The target is the DNA repair protein RecO from Caldicellulosiruptor saccharolyticus.

Target sequence: MKFIKAKGIVLKDVNFEESSKILTIFTSELGKIQALSKNCRRTLSPLGAVSQPLIYSEFVFTKTKEIYSISSASVIESFFDITQNVDLTIYSSYLIELVDSFIQIEQKNEDILRLLLNSLYMLKKGADPETVCRIFEIKMLIFTGFFPQFTQCVKCQKSNLSRIFFSFKNAGVVCAECKEENDMEISLEVVEKILIIAATDLKKLSKIRISKNLNNVLKTLMTTYIKLVLQKDVKILDFFKFIK

Starting minibinder: MNKKLKFIKISESGGRPFLLFSYENYQIQIFPDPRAYLFDKKTGKLVDSYHDPNAKTPEELAERIVKKIE

Folding the sequences together gives this model.
């Protein structure tokens, strides 16, 4: 019997049969996989604690054909502080949903895994959750290849625009002459903050600060654009009405 | 918050996410409508529901539906 070790974070759990789950696990070694957690819902199951979203563990799998099964797991980080807080649970669930939506089965992306873990650690350490989300959104777009054009008009290639409009349709900024009715006017400050975040190394992201007004504009811009890229609603966003 | 009311997790039903609370022998599902659903843990049956368009937090909404039991 061959055993496969992988470190991964649980993105999603779905009940399976009477007492089991199918987990979606984003791993560094195997990418995003689905794995059977047999009888993990039984009382005192050794797999109970590890079979929940957000738990970062070292797993030992067995594989028969295309089916992974969890043989054992050792928790690296439970993020317990996050899961005890309603607001932080909403924020972390949003980040997880974005990863699950952007990453395909068996797709590896070490940059996104590091981004997710760093973001969750920033939440655990008391960083402003709104700022963490804006950083995550921008870096996710970089790492997935969907980062919009912010340095020149996507239609006419002019730079140094006096008025800046974001075209969701064209995934980039346009000048006043090229804008269309539904394009969103944004300030130079918004563009500059996005470019600073995009260029900031993961190790330095915790130093970024975003004002409340800037956050409001970025949140609208990024969540609207991400929904279009994903071609679906991000339903966790509906809970953000409960967050002060 | 009522000390018997505990936040458990976020979960989903029919593709809709909800916040899960427990209170004694009941479970409470909070949706961002904003609406609470109260279920008996033993039977799984819906006991009550409560829509409160003015609720500002999930805890507030959960507390209001449990108050109807007390």
């Amino acid at each position: 019997m061959k055993f496969i070790k992988a470190k991964g974070i649980v993105l999603k759990d779905v009940n399976f049969e009477e007492s089991s789950k199918i987990l979606t696990i984003f791993t560094s070694e195997l990418g995003k996989i689905q794995a059977l957690s047999k009888n993990c819902r039984r009382t005192l199951s050794p797999l109970g604690a590890v079979s929940q979203p957000l738990i970062y563990s070292e797993f030992v799998f067995t594989k028969t054909k295309e089916i992974y099964s969890i043989s054992s797991a050792s928790v690296i980080e439970s993020f317990f502080d996050i899961t005890q807080n309603v607001d932080l649970t909403i924020y972390s669930s949003y980040l997880i949903e974005l990863v699950d939506s952007f990453i395909q089965i068996e797709q590896k992306n070490e940059d996104i895994l590091r981004l997710l873990l760093n973001s969750l650690y920033m939440l655990k350490k008391g960083a402003d959750p709104e700022t963490v989300c804006r950083i995550f959104e921008i870096k996710m777009l970089i790492f997935t290849g969907f980062f919009p054009q912010f340095t020149q008009c996507v239609k006419c290639q002019k730079s140094n625009l006096s008025r800046i409009f974001f075209s969701f349709k064209n995934a980039g900024v346009v000048c006043a002459e090229c804008k269309e009715e539904n394009d969103m006017e944004i300030s130079l400050e918004v563009v500059e903050k996005i470019l600073i975040i995009a260029a900031t190394d993961l190790k330095k992201l915790s130093k970024i600060r975003i004002s409340k007004n800037l956050n409001n504009v970025l949140k609208t811009l990024m969540t609207t654009y991400i929904k279009l890229v994903l071609q679906k609603d991000v339903k966790i966003l509906d809970f953000f009405k409960f967050i002060k | 918050m009522n000390k018997k009311l505990k936040f458990i997790k976020i979960s989903e039903s029919g593709g809709r996410p909800f916040l899960l609370f427990s209170y004694e022998n009941y479970q409470i599902q909070i949706f961002p409508d904003p609406r609470a659903y109260l279920f008996d843990k033993k039977t799984g049956k819906l006991v009550d529901s409560y829509h409160d368009p003015n609720a500002k937090t999930p805890e507030e909404l959960a507390e209001r539906i449990v108050k109807k039991i007390e």

All structures and binding outcomes here are computed predictions, and none has been measured experimentally.

## Mutant 1

What does P17L, in the binder's second strand, do to the starting design?

It raises predicted affinity slightly, and the mutant becomes the baseline. Leucine meets target K235, I236 and F239, just as proline does. Nearby, binder E12 gains a salt bridge and G15 a backbone hydrogen bond to target K235, while binder I10 leaves target S93. Removing proline's backbone constraint may let this region settle differently.

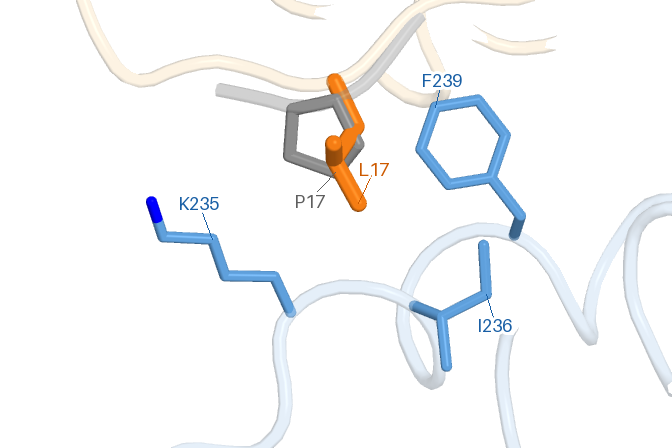
P17L beside target K235, I236 and F239, with the old side chain gray, the new one orange and target residues blue. These views use one predicted model apiece and draw its polar contacts as dashes; the description keeps to bonds found in a majority of the models.

## Mutant 2

How do L19F, F31Y, P32S and P34S fare together?

The mutant is predicted to bind slightly more tightly, and all four carry forward. The larger F19 keeps target I90 and F239 and reaches V86 and F242, a nonpolar patch suited to an aromatic ring. Binder S32 retains the backbone hydrogen bond to target K241, and S34 gains a hydrogen bond to the same lysine. Binder Y31 stays peripheral, and I30 loses target F242. No substitution can be credited alone.

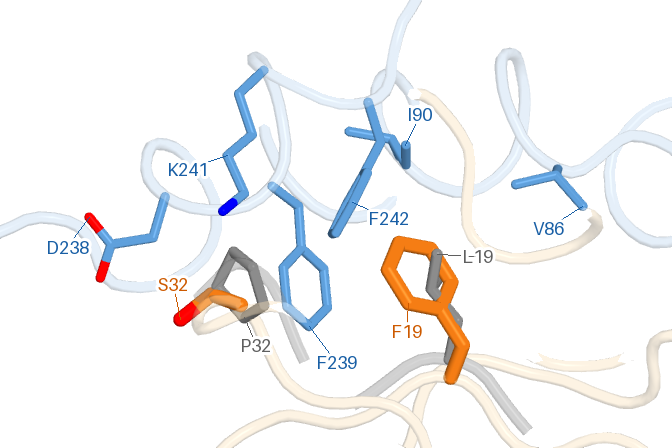
P32S and L19F with target V86, I90, D238, F239, K241 and F242.

## Mutant 3

What follows from I10V in the first strand and P58V in the helix?

This is a better predicted binder and the new baseline. The shorter V10 keeps target T89 but gives up I90, I236 and F239. Binder V58 touches target V86 and F242, as proline does, while binder F19 trades target F242 for I236. These contacts do not readily explain the gain.

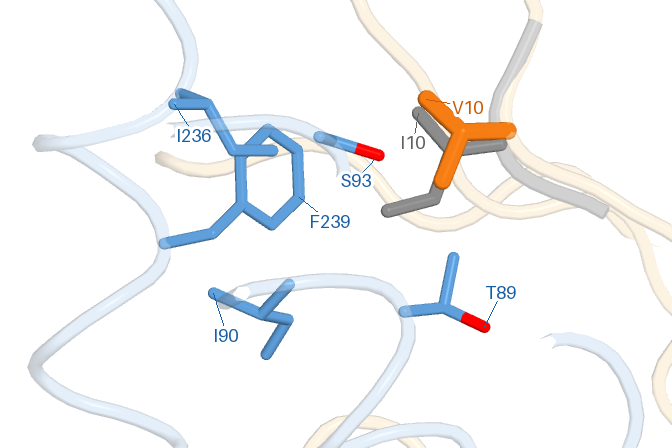
I10V with target T89, I90, S93, I236 and F239.

## Mutant 4

What happens with F7Q, D33E, S34D and T57Q?

By the model, binding becomes far less likely, so the baseline stands. The mutant cannot be placed reliably, leaving its contacts unknown. In the baseline, binder F7 rests against target N85, V86 and T89, binder T57 meets target K244, and binder D33 and S34 graze target K241. Swapping the ring for polar glutamine may contribute, but its effect is not isolated.

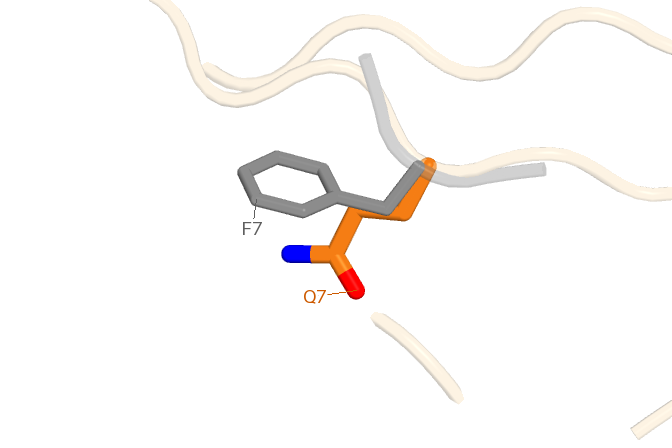
F7Q, with the old binder laid onto the new pose and no target residue close enough to draw.

## Mutant 5

How does the binder respond to E12D and G15T?

Predicted affinity is lower, and both are dropped. The shorter D12 still forms a salt bridge with target K235, but T15 loses glycine's backbone hydrogen bond to that residue. The binder loop may need a shape that glycine adopts more easily than branched threonine.

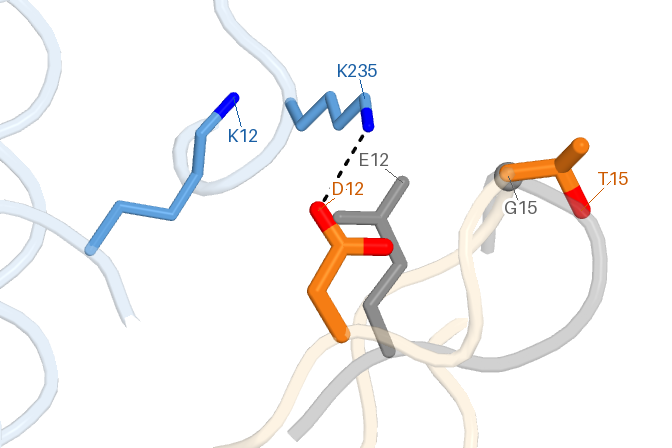
E12D and G15T with target K12 and K235.

## Mutant 6

What comes of combining S11D, T57S, V58I and K68L?

The combination is predicted to bind slightly more weakly and is set aside. Binder I58 adds target I90, S57 keeps target K244, and positions 11 and 68 make no lasting target contact. Meanwhile, binder F7 loses target N85 and binder V10 loses target T89, which may offset the added nonpolar contact.

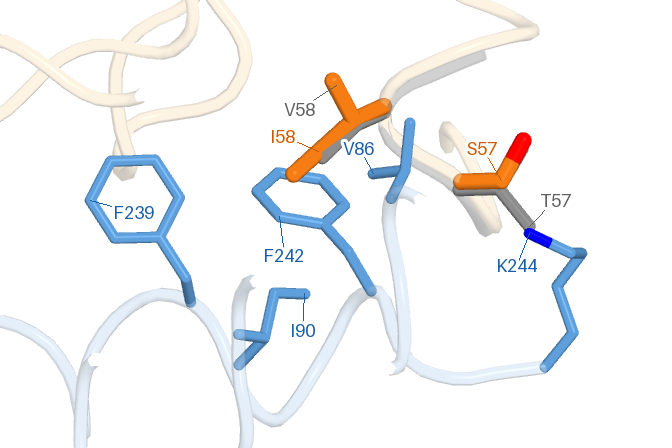
V58I and T57S with target V86, I90, F239, F242 and K244.

## Mutant 7

Does D33E matter on its own?

It makes a poorer predicted binder, so D33 stays. Either acid only brushes target K241 from this loop, although binder F7 loses target N85. The contacts offer little explanation; the shorter aspartate may better support the loop's shape.

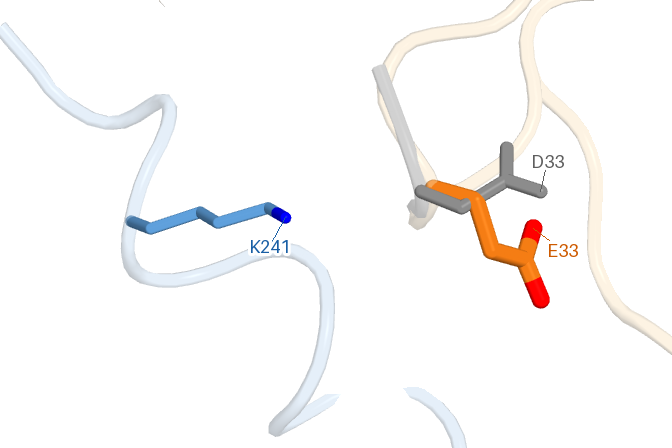
D33E beside target K241.

## Mutant 8

What if L17P and F19L restore the starting residues in the second strand?

Predicted affinity is about the same, and the baseline is kept. Binder P17 loses target I236, while L19 loses target V86 and I236 but holds I90 and F239. The salt bridge from binder E12 to target K235 also disappears. These contacts seem dispensable here, suggesting that leucine's earlier slight advantage at position 17 depends on context.

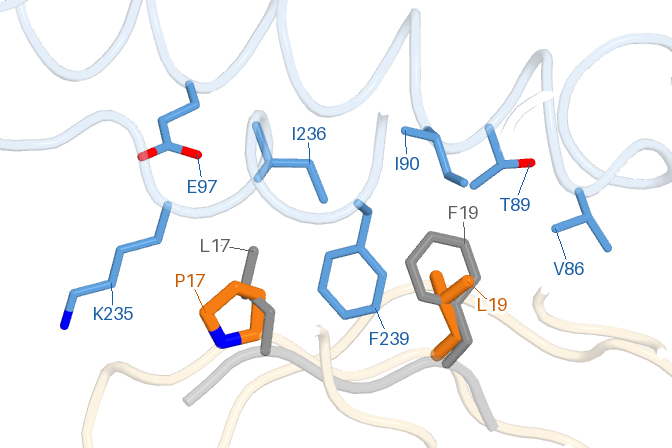
F19L and L17P with target V86, I90, K235, I236 and F239.

## Mutant 9

Where do V10N, S34W and K56V lead?

Predicted binding is far weaker, and none is retained. Binder N10 exchanges contact with target T89 for a hydrogen bond to S93. Binder W34 lies against target K241 and F242, while V56 remains marginal. Elsewhere, binder F7, L17 and L61 lose target N85, K235 and F242, respectively. A polar group beside the nonpolar patch, or tryptophan's bulk, may disturb the overall fit.

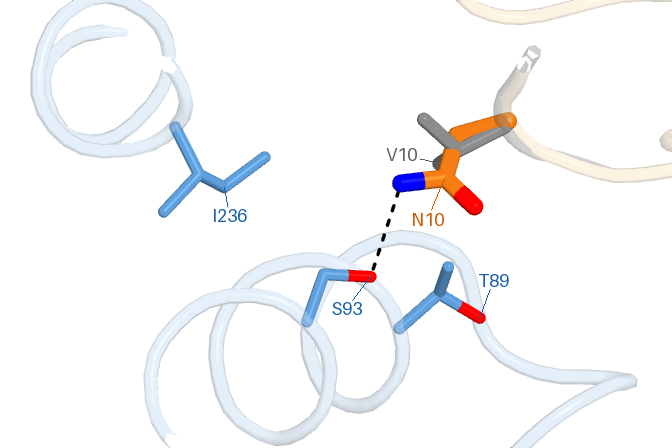
V10N with target T89, S93 and I236.

## Mutant 10

What does F19L do alone?

It leaves predicted affinity essentially unchanged, and the baseline keeps F19. Leucine again holds target I90 and F239 while losing V86 and I236, and binder V10 shifts from target T89 to I236. Covering the central nonpolar patch apparently does not require an aromatic ring.

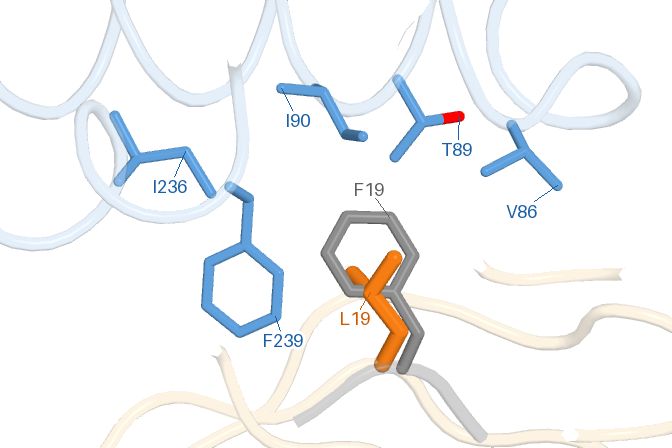
F19L with target V86, T89, I90, I236 and F239.

## Mutant 11

How do S11D, E24K and V58I compare with the baseline?

They give a slightly better predicted binder, which becomes the baseline. Isoleucine's extra carbon extends the helix's contact from target V86 and F242 to I90. Binder positions 11 and 24 have no consistent target partner before or after. Fuller nonpolar packing may help, but S11D and V58I also appear in the slightly poorer mutant 6, so the accompanying substitutions seem to matter.

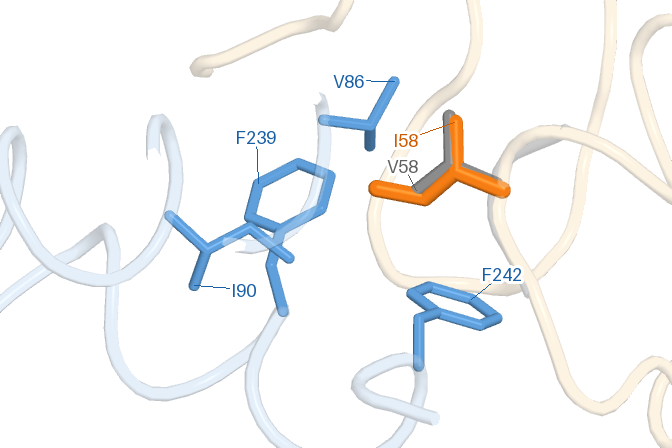
V58I with target V86, I90, F239 and F242.

## Mutant 12

What is the effect of reversing a loop charge with K4D?

The mutant is about as likely to bind, by the model, and K4 stays. Neither side chain engages the target persistently, which probably explains the tolerance. Binder I58 gains target F239, while binder E59 loses its salt bridge to target K244.

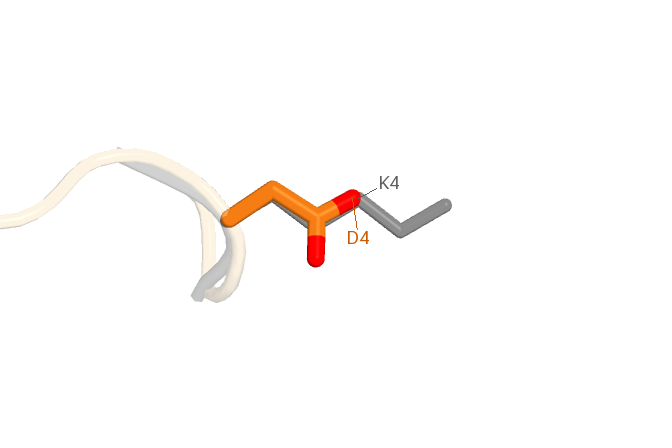
K4D, with no target residue close enough to draw.

## Mutant 13

What does F7L change in the first strand?

Predicted affinity hardly moves, so F7 remains. Leucine keeps target V86 and T89 but loses N85, and binder F21 replaces binder F19 against target V86. A smaller nonpolar side chain appears sufficient here.

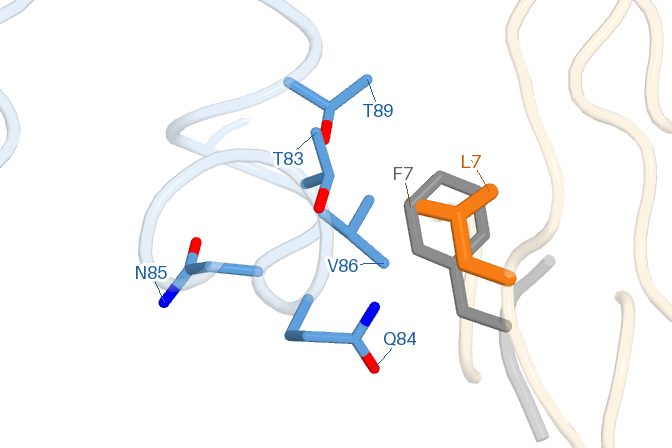
F7L with target T83, Q84, N85, V86 and T89.

## Mutant 14

What results from E12Q, L17P, F19L and I58P?

The mutant is predicted to bind more weakly and is discarded. Binder Q12 swaps the salt bridge with target K235 for a hydrogen bond to the target's S93 backbone. Binder P17 and L19 cover less of the patch, and P58 keeps target F242 but loses V86 and I90. Binder T57 and E59 lose their respective contact and salt bridge with target K244. Since L17P with F19L is neutral in mutant 8, E12Q and I58P are the likelier causes, though the baseline differs.

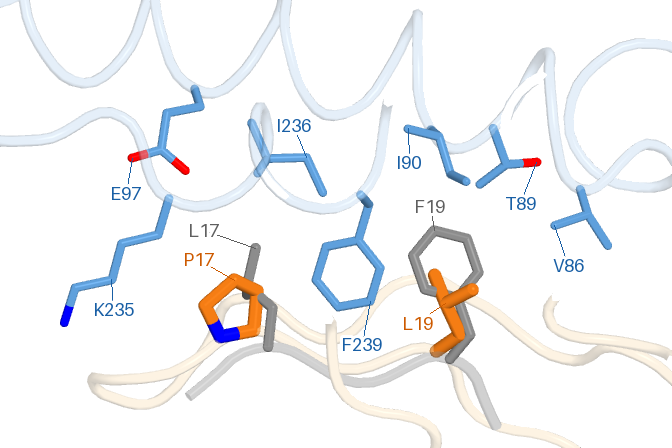
F19L and L17P with target V86, T89, I90, K235, I236 and F239.

## Mutant 15

How does the design fare with R35Y, K56E, I58V and E59W?

Predicted affinity is far lower, and the baseline holds. Binder W59 keeps target V86 and removes a like-charge approach to D87, but the salt bridge with target K244 passes to binder E56. Binder V58, L17 and T57 lose target I90, F239 and K244, respectively, and Y35 finds no regular target partner. Valine at 58 serves an earlier baseline well, so the other substitutions probably account for most of the drop.

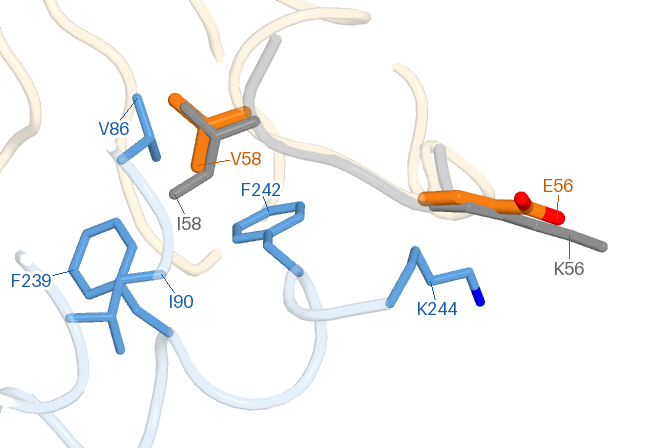
I58V and K56E with target V86, I90, F239, F242 and K244.

## What RecO wants from a binder

The best design is mutant 11, a far better predicted binder than the start, with a confidently modelled interface. It carries I10V, S11D, P17L, L19F, E24K, F31Y, P32S, P34S and P58I.

Final sequence: MNKKLKFIKVDESGGRLFFLFSYKNYQIQIYSDSRAYLFDKKTGKLVDSYHDPNAKTIEELAERIVKKIE

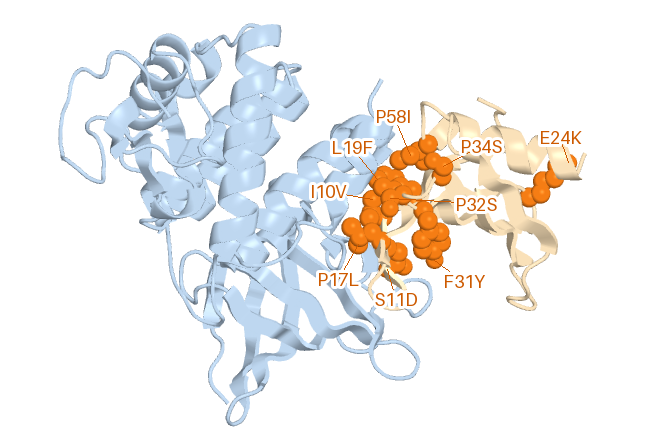
The final complex, with the target pale blue, the binder pale orange and side chains that differ from the start as orange spheres.

The predictions favor nonpolar coverage of target V86, T89, I90, I236, F239 and F242. On the binder's strands, phenylalanine or leucine serves at 7 and 19, valine fits at 10, and leucine has at most a slight edge over proline at 17. The helix contributes isoleucine or valine at 58, with L61 against target F242.

Around this patch, the favored design engages the target's lysines. Binder E12 and the G15 backbone meet target K235, binder S32 makes a backbone hydrogen bond to target K241, and binder T57 and E59 meet target K244. Either salt bridge can vanish with little predicted cost.

The predictions disfavor D33E, conservative as it looks. They also suggest avoiding polar residues at binder positions 7 and 10, threonine at 15, proline at 58 and tryptophan at 34 or 59, although each of these warnings rests on mutants with more than one substitution.